The target is eS24, a protein of the small ribosomal subunit, from Nanoarchaeota; the sequence used may cover just one domain.

Target sequence: MDIKILERRENKLLNREEVYAIADHRGEPTPKREDIKKKVAAMIGKSEDLIVVLKIISSYGLQRSKVILHVYNSKEDMMKVEPKYILKRNKIIQ

The binder is a nanobody, numbered sequentially along its chain rather than by an antibody scheme.

Starting nanobody: QVQLVETGGGLVQPGGSLRLSCTASGFTSTYFSITWYRQAPGKQRELVAVIQLSTGIKNYTDSVRGRFTISRDNTKNMVYLQMNSLKPEDTAVYYCNVGYSSSWGQGTQVTVSS

This is the structural model for those sequences.
Amino acid sequence: MDIKILERRENKLLNREEVYAIADHRGEPTPKREDIKKKVAAMIGKSEDLIVVLKIISSYGLQRSKVILHVYNSKEDMMKVEPKYILKRNKIIQ
Amino acid sequence: QVQLVETGGGLVQPGGSLRLSCTASGFTSTYFSITWYRQAPGKQRELVAVIQLSTGIKNYTDSVRGRFTISRDNTKNMVYLQMNSLKPEDTAVYYCNVGYSSSWGQGTQVTVSS
């Protein structure tokens, strides 16, 4: 799986960076959130614990997925704005 | 892809009010936030207000806090920016964006002048 970051936009009103990426997974199933989070963390130099995969939008015929992520500077900032179901889906909380 | 249309701008006197609307074709309920930006002549585009759709969390840049209100009409899939007590320094082109779209609309001009 290859990830290309298309855009990074700071949203100071929510204290996060909003990241838009393409995951190219030709010959593979749609990537799991954990796999995307690990690769993006390595690419941008942030801890996985500060990254939330918000949505994966797949284009089945193209073997590509658009990925929307939020990147925080602290767990405190994340906990203030991310809904619990997103935090659970990203295994940030139980 | 998302197409954004901003409406509701105009010419008003200081102290006046306007309501801007943001309509997104191709927008789905899974978009996470809508942010209003503005750009005055010769200045960089700046954040004005945000609404996080999933939580209802709202925030504002300091210069508009208490004067502007962002809101959503869930039945019409529209987001509004109610602008009260307008000042000449609020003069700008106003844009909305869905937080992950690299596309910008044409914006709507707001002019506050005597």
């Amino acid at each position: 799986m290859d990830i290309k970051i298309l855009e990074r936009r700071e949203n100071k009103l929510l204290n996060r960076e909003e990241v838009y990426a393409i995951a190219d997974h030709r010959g593979e199933p749609t990537p799991k959130r954990e796999d995307i989070k690990k690769k993006v963390a390595a690419m941008i130099g942030k801890s996985e614990d500060l990254i939330v995969v918000l949505k994966i939008i797949s284009s089945y015929g193209l073997q590509r997925s658009k990925v929307i992520l939020h990147v925080y500077n602290s767990k405190e900032d994340m906990m203030k704005v991310e809904p619990k179901y997103i935090l659970k889906r990203n295994k940030i909380i139980q | 892809q998302v197409q954004l249309v901003e409406t509701g701008g105009g010419l008003v006197q200081p102290g006046g009010s306007l309501r801007l609307s943001c309509t997104a074709s191709g927008f789905t309920s899974t978009y996470f936030s809508i942010t209003w930006y503005r750009q005055a002549p010769g200045k960089q585009r700046e954040l004005v207000a945000v609404i996080q759709l999933s939580t209802g969390i709202k925030n504002y840049t300091d210069s508009v806090r208490g004067r502007f209100t962002i809101s959503r009409d869930n039945t019409k899939n529209m987001v509004y920016l109610q602008m009260n007590s307008l000042k000449p320094e609020d003069t700008a082109v106003y844009y909305c964006n869905v937080g992950y779209s690299s596309s910008w609309g044409q914006g709507t001009q707001v002019t506050v002048s005597s």

The site lies largely on the target's strands, where charged and polar residues (E7, R9, N11, R16, E18) sit alongside hydrophobic ones (Y20, L54, I68). It extends to a loop carrying L13 and L14 and to a helix-and-loop stretch from K80 to I86. All structures and binding changes here are computational predictions, not measurements.

## Mutant 1: T30D, F32Q, N59Y

The T30D, F32Q, N59Y mutant is predicted to bind far more weakly than the starting nanobody. Originally, T30 in CDR1 has no steady contact, F32 rests on target L54, and N59 in CDR2 lies against target L13 and hydrogen bonds to its backbone. The mutant cannot be placed with confidence, so its contacts are unknown. Replacing a hydrophobic ring and a backbone-binding amide could both be costly.

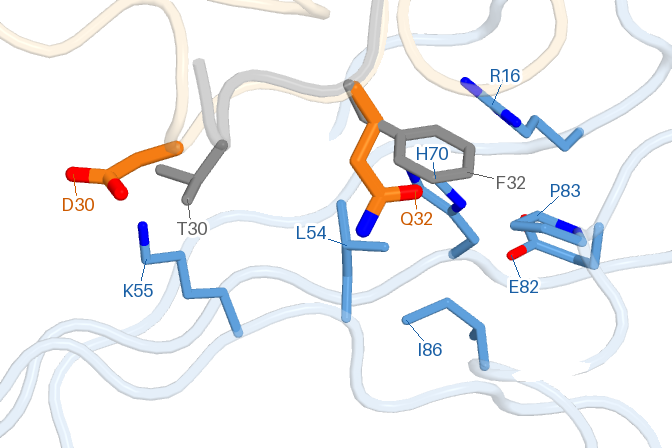
F32Q and T30D laid onto the starting pose near target L54, K55 and H70, with old side chains gray, new ones orange and target residues blue. The close-ups each come from a single predicted structure, whose polar contacts are dashed; a bond that most other predictions lack is treated as absent in the text.

## Mutant 2: F32Y, T55S, Y100P

For F32Y, T55S and Y100P together, the computed verdict is beneficial. In CDR3, Y100 lies on target Y20 and I68, whereas P100 settles against E7, R9, E18, V19 and Y20. A compact, rigid proline may let the loop sit closer along the strands.

Y32 has no steady contact in this model, and S55 only grazes target V81, leaving the binder's S54 to cover target P83. The binder's Q52 and S101 lose hydrogen bonds to target R16 and R9. No single mutation can be credited, and all three carry forward.

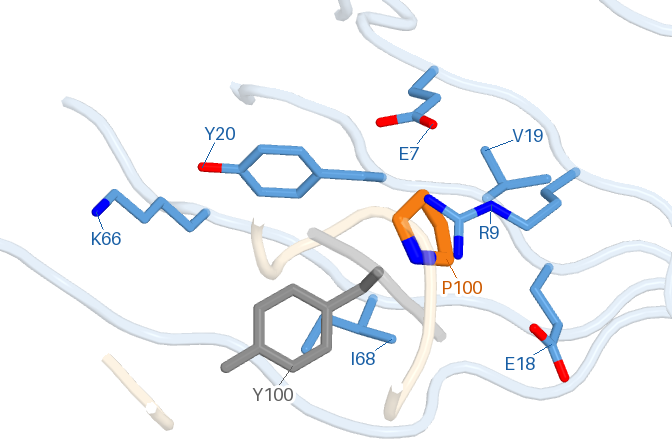
Y100P beside target E7, R9, E18, V19 and Y20.

## Mutant 3: S54N

Where S54N is made, predicted affinity stays about the same. Serine and asparagine both rest on target P83, suggesting that this CDR2 position tolerates a slightly larger polar group. Hydrogen bonds appear from the binder's Q52 to target R16 and from its G99 backbone to target R9, without evident benefit. Serine stays.

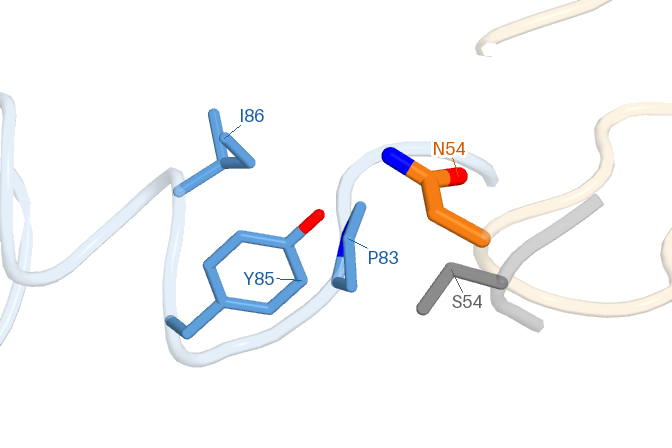
S54N beside target P83, Y85 and I86.

## Mutant 4: Q52D, K58S, S102N

In the Q52D, K58S, S102N mutant, the modelled interaction is strengthened. In CDR2, Q52 lies against target P83; D52 instead forms a salt bridge with R16 and touches V81, although it comes near the like-charged E82. In CDR3, S102 barely reaches target R9, while N102 lies on E7 and makes a backbone hydrogen bond to it. Position 58 has no steady contact either way.

The binder's Y32 also reaches target I68, its S33 switches hydrogen-bond partner from R16 to E18, and its S55 bonds to the V81 backbone. Better polar pairing plausibly explains the gain, though the mutations are not separated. This becomes the best design so far.

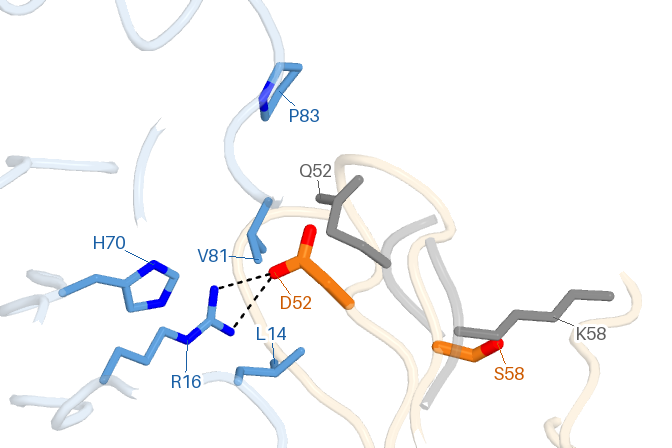
Q52D and K58S with target L14, R16, H70, V81 and P83.

## Mutant 5: T30Y, G99W, N102R

The T30Y, G99W, N102R mutant behaves in the model as a compromised binder and is dropped. G99 only brushes target R9 and E18, while W99 spreads over these and V19, Y20 and I68. However, R102 loses the backbone hydrogen bond to target E7, the binder's P100 leaves E7 and R8, and its T35 no longer bonds to N11. Y30 finds no steady partner. The tryptophan may win its contacts by displacing the rest of CDR3.

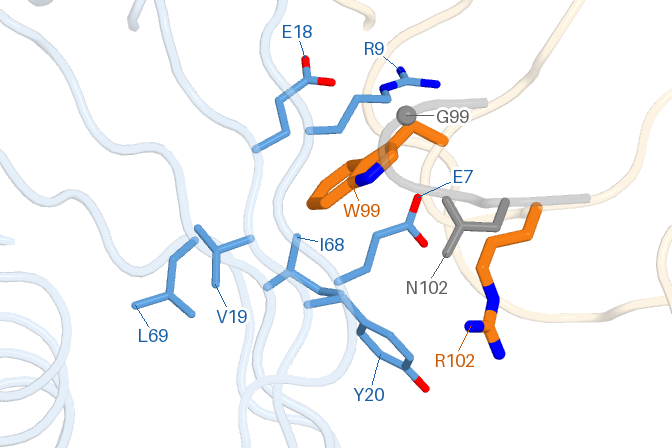
G99W and N102R with target E7, R9, E18, V19, Y20 and I68.

## Mutant 6: S33N

For S33N, the predicted effect is strongly detrimental. Both side chains hydrogen bond from CDR1 to target E18, so that bond does not explain the difference. Elsewhere, the binder's T35 loses its bond to target N11 and its D52 moves off V81. The larger amide may reach E18 only by shifting the surrounding interface. Serine is retained.

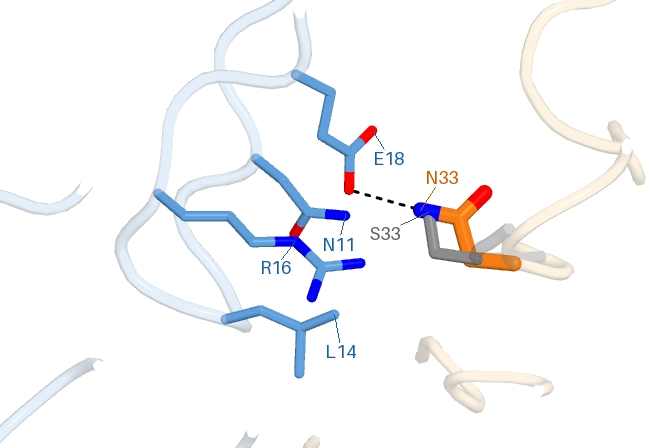
S33N among target N11, L14, R16 and E18.

## Mutant 7: S101G

Where S101G is made, computed affinity slips, and the mutation is not kept. In the best design so far, the S101 backbone hydrogen bonds to target R9; the glycine backbone bonds to E7 instead. The binder's P100 trades target R8 for R9, and its Y32 leaves I68. Glycine's flexibility may loosen CDR3, which would make a side chain useful even where the contact runs through the backbone.

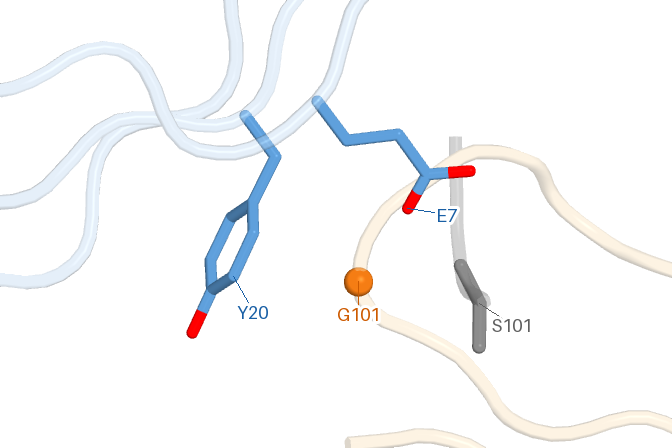
S101G near target E7 and Y20, with the old binder laid onto the new pose.

## Mutant 8: I34M

In the I34M mutant, the predicted interaction is strengthened. Neither residue makes steady contact with the target. The binder's T30 gains a contact with target I68 and its P100 loses one with Y20, which hardly explains the result. This position usually points into a nanobody's core, so methionine may adjust how CDR1 is supported. I34M joins the best design so far.

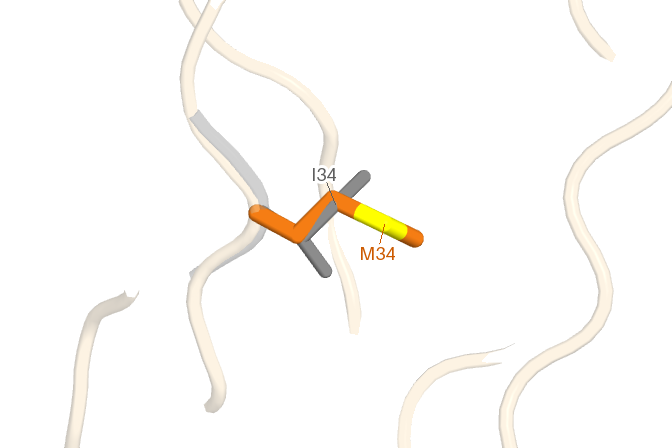
I34M, with no target residue close enough to be drawn.

## Mutant 9: T30M, Y32W, S33I

The T30M, Y32W, S33I mutant is modelled as a severely compromised binder and is set aside. M30 trades target I68 for the target's Y20, I57 and K66. Y32 by now covers target L54, I68 and H70, but W32 keeps only L54. I33 touches target E18 yet cannot hydrogen bond to it, and the binder's D52, S54 and S55 lose their contacts with V81 and P83, though S55 picks up P83. A bulkier CDR1 seems to unsettle CDR2 as well.

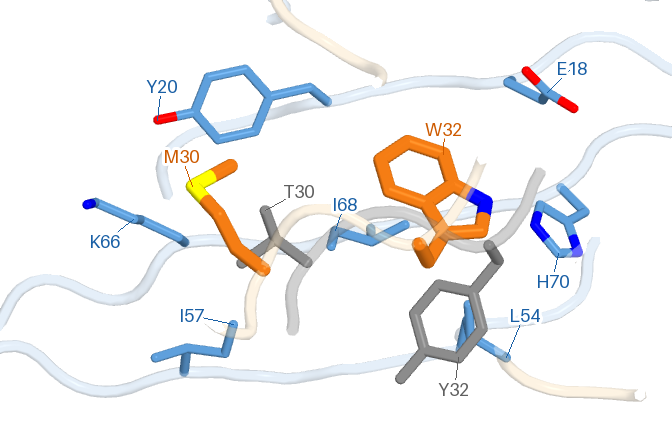
Y32W and T30M with target Y20, L54, I57, K66, I68 and H70.

## Mutant 10: T30S, Y31W, N59Y

For T30S, Y31W and N59Y together, the computed verdict is strongly detrimental, and none is kept. Y31 scarcely touches target E7, whereas W31 lies across L54, K55, Y85 and I86. S30 gives up target I68, and Y59 rests on L13 and L14 without asparagine's hydrogen bond to the L13 backbone. The added aromatic contact apparently fails to make up for these losses, though the cause is not isolated.

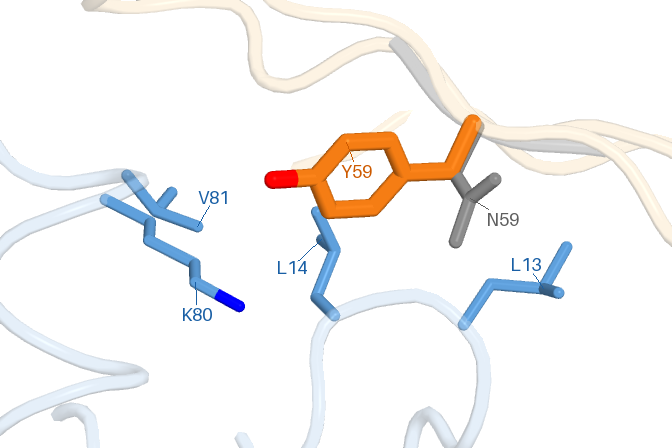
N59Y beside target L13, L14, K80 and V81.

## Mutant 11: S33R

Where S33R is made, predicted affinity falls steeply. Arginine replaces serine's hydrogen bond to target E18 with a salt bridge, but also brings positive charge close to target R9. The binder's T30 leaves I68 and its P100 leaves E7. Repulsion may contribute, but neutral asparagine also fares badly here, so size is the likelier common cause. Serine stays.

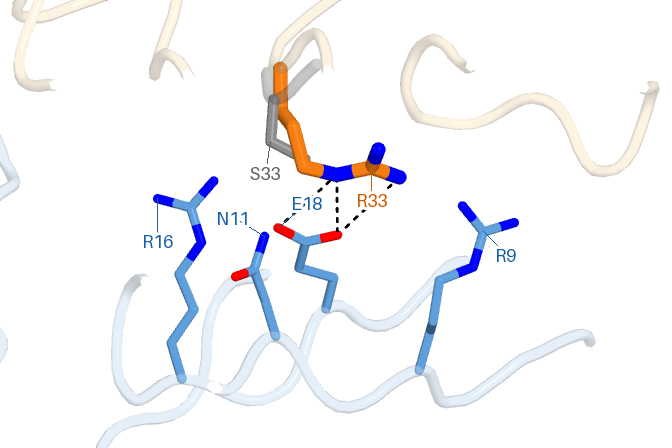
S33R among target R9, N11, R16 and E18.

## Mutant 12: Y32E, I57F, N59L

In the Y32E, I57F, N59L mutant, the modelled interaction is greatly weakened, and the mutant is discarded. No reliable pose emerges, so only the old contacts can guide interpretation. Glutamate is a poor match for the largely hydrophobic patch under Y32, and leucine's side chain cannot hydrogen bond to the target's L13 backbone. The binder's I57 only skims target K80 and V81, so the effect of enlarging it is unclear.

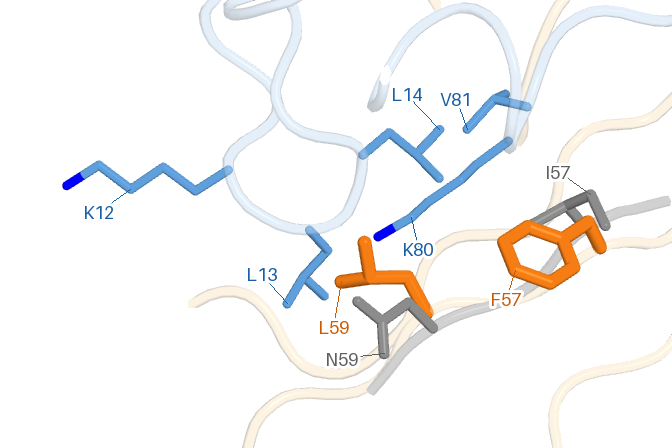
I57F and N59L laid onto the earlier design's pose near target L13, L14, K80 and V81.

## Mutant 13: Y32F, N97T, N102D

The Y32F, N97T, N102D mutant is predicted to be a weaker binder and does not carry forward. F32 keeps target I68 but loses L54 and H70, while the binder's Y31 moves onto target L54, K55 and I86. In CDR3, T97 preserves the hydrogen bond to target R9. N102 bonds to both E7 and R9 in the best design so far, but D102 barely reaches either, perhaps because E7 disfavors another acid.

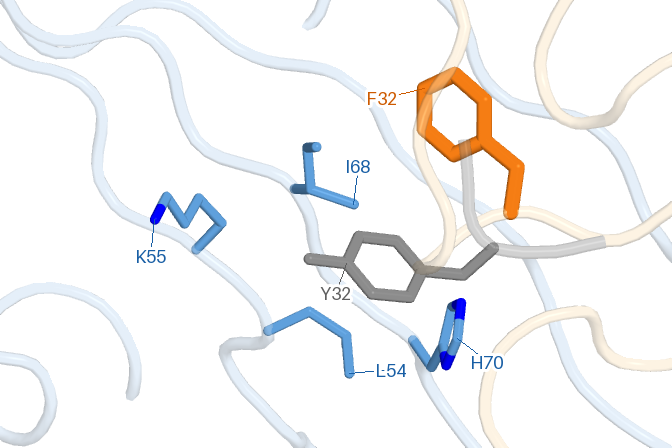
Y32F beside target L54, K55, I68 and H70.

## Mutant 14: S33N, S54N, S101G

For S33N, S54N and S101G combined, the predicted effect is strongly detrimental, so all three serines remain. N33 still bonds to target E18, N54 has only glancing contacts around P83, and the G101 backbone bonds to E7 and R9. The binder's P100 pulls away from target E7 and R8. The earlier single mutants point to S33N as the main cost, with S101G probably adding to it.

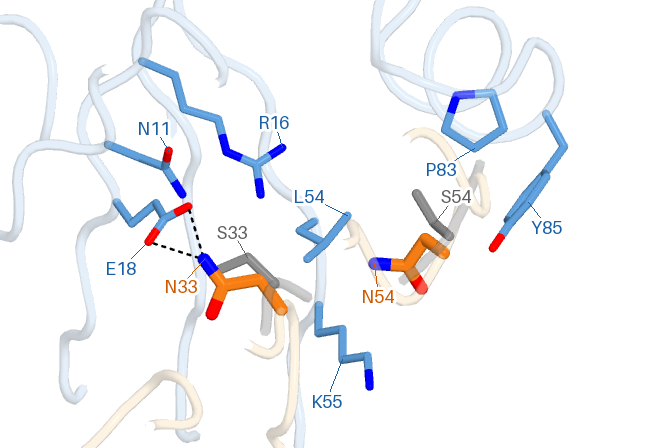
S54N and S33N with target R16, E18, L54, P83 and Y85.

## Mutant 15: S33T, S54N, P100M

Where S33T, S54N and P100M are made, computed affinity drops sharply, and they are dropped. T33 loses the hydrogen bond to target E18, and N54 only grazes P83. M100 retains much of proline's footprint, swapping target R8 for Y20 and adding a backbone bond to R9, but the binder's N102 loses its backbone bond to E7. Even an extra methyl group may be too much at position 33, though losing proline's rigidity could also matter.

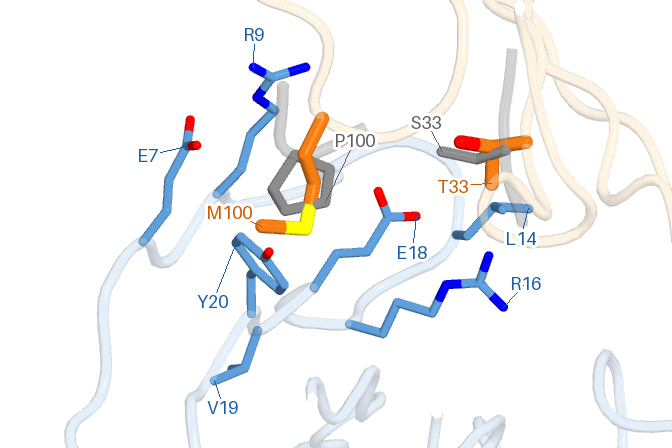
P100M and S33T with target E7, R9, R16, E18, V19 and Y20.

## Mutant 16: Y31K, Y32K, S54T

In the Y31K, Y32K, S54T mutant, the predicted interaction is much weaker, and the best design so far stands. K31 has no steady contact, and T54 adds target Y85 to its contact with P83. K32 touches the same target residues as tyrosine but places a positive charge near target K55. That repulsion and the loss of aromatic rings are plausible costs.

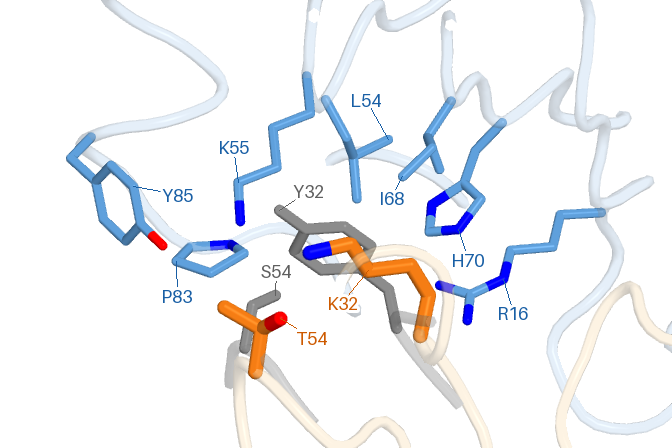
Y32K and S54T with target L54, K55, I68, H70, P83 and Y85.

## Mutant 17: S54W, N97Y, N102E

The S54W, N97Y, N102E mutant behaves in the model as a far poorer binder and is rejected. Its pose is too uncertain to assign contacts. Tryptophan might crowd target P83, where serine rests, while the other mutations replace the asparagines that bond to target R9 and E7. As with aspartate, a glutamate at 102 could be repelled by E7.

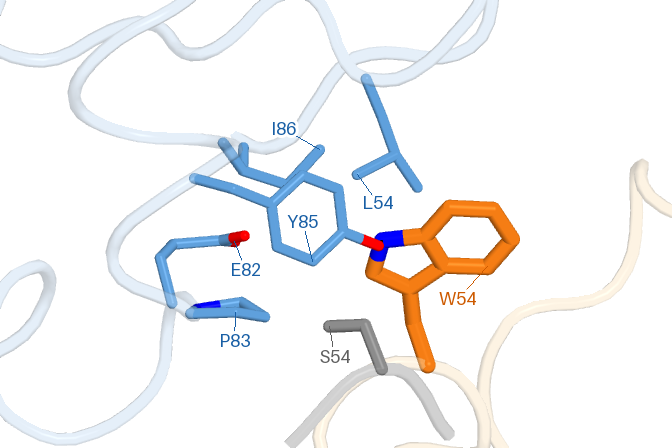
S54W beside target L54, E82, P83, Y85 and I86.

## Mutant 18: S29K, Y31G, G99E

For S29K, Y31G and G99E together, the computed verdict is detrimental, and none is adopted. Where G99 barely meets target E18, E99 lies against it and forms a salt bridge with R9. In CDR1, K29 loses serine's backbone hydrogen bond to target K55, G31 has no steady contact, and Y32 leaves H70. Those losses, or placing an acid against E18, may outweigh the new charge pair.

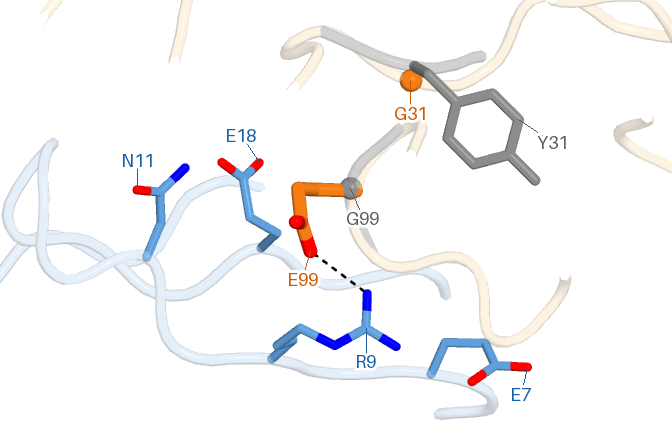
G99E and Y31G with target E7, R9, N11 and E18.

## Mutant 19: Y32L

Where Y32L is made, predicted affinity declines, so tyrosine stays. Leucine keeps target L54 and I68 but does not reach H70, and the binder's T30 loses I68. This single mutation suggests that hydrophobicity alone is not enough, and that tyrosine's length and flat ring suit the patch better.

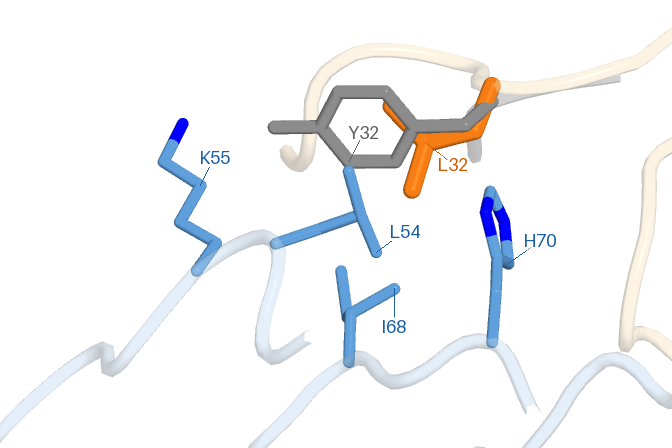
Y32L beside target L54, K55, I68 and H70.

## The resulting design

The best design overall is mutant 8, which carries F32Y, I34M, Q52D, T55S, K58S, Y100P and S102N. It is predicted to bind far better than the starting nanobody, and its interface is modelled with confidence.

Final sequence: QVQLVETGGGLVQPGGSLRLSCTASGFTSTYYSMTWYRQAPGKQRELVAVIDLSSGISNYTDSVRGRFTISRDNTKNMVYLQMNSLKPEDTAVYYCNVGPSNSWGQGTQVTVSS

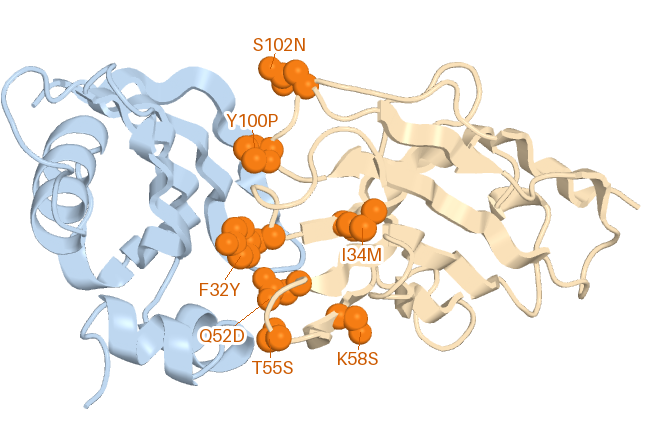
The final complex, with the target pale blue, the binder pale orange and side chains that differ from the start as orange spheres.

## What this target wants

In CDR1, the predictions favor serine at 33, hydrogen bonded to target E18; every mutant with a larger residue there scores far worse. They favor tyrosine at 32, spanning target L54, I68 and H70, and methionine at 34, which seems to act indirectly.

In CDR2, they favor aspartate at 52 facing target R16, with small polar residues at 54 and 55 beside P83 and V81. The binder's V50 and framework L47 provide hydrophobic cover for the loop around target L13, and its N59 bonds to that loop's backbone. In CDR3, they favor proline at 100 against the strands, serine over glycine at 101, and neutral asparagines at 97 and 102 for target R9 and E7. The preferences at 33, 34 and 101, and for tyrosine over leucine at 32, rest on single mutations; most others come from combined mutants or modelled contacts and are less certain.

The models argue against crowding position 33, putting charge at 32 or 102, and giving up the hydrogen bond from N59. Mutants that add a large aromatic surface or a salt bridge while losing established contacts repeatedly score worse, so the predictions favor compact side chains that keep the existing pairings in place.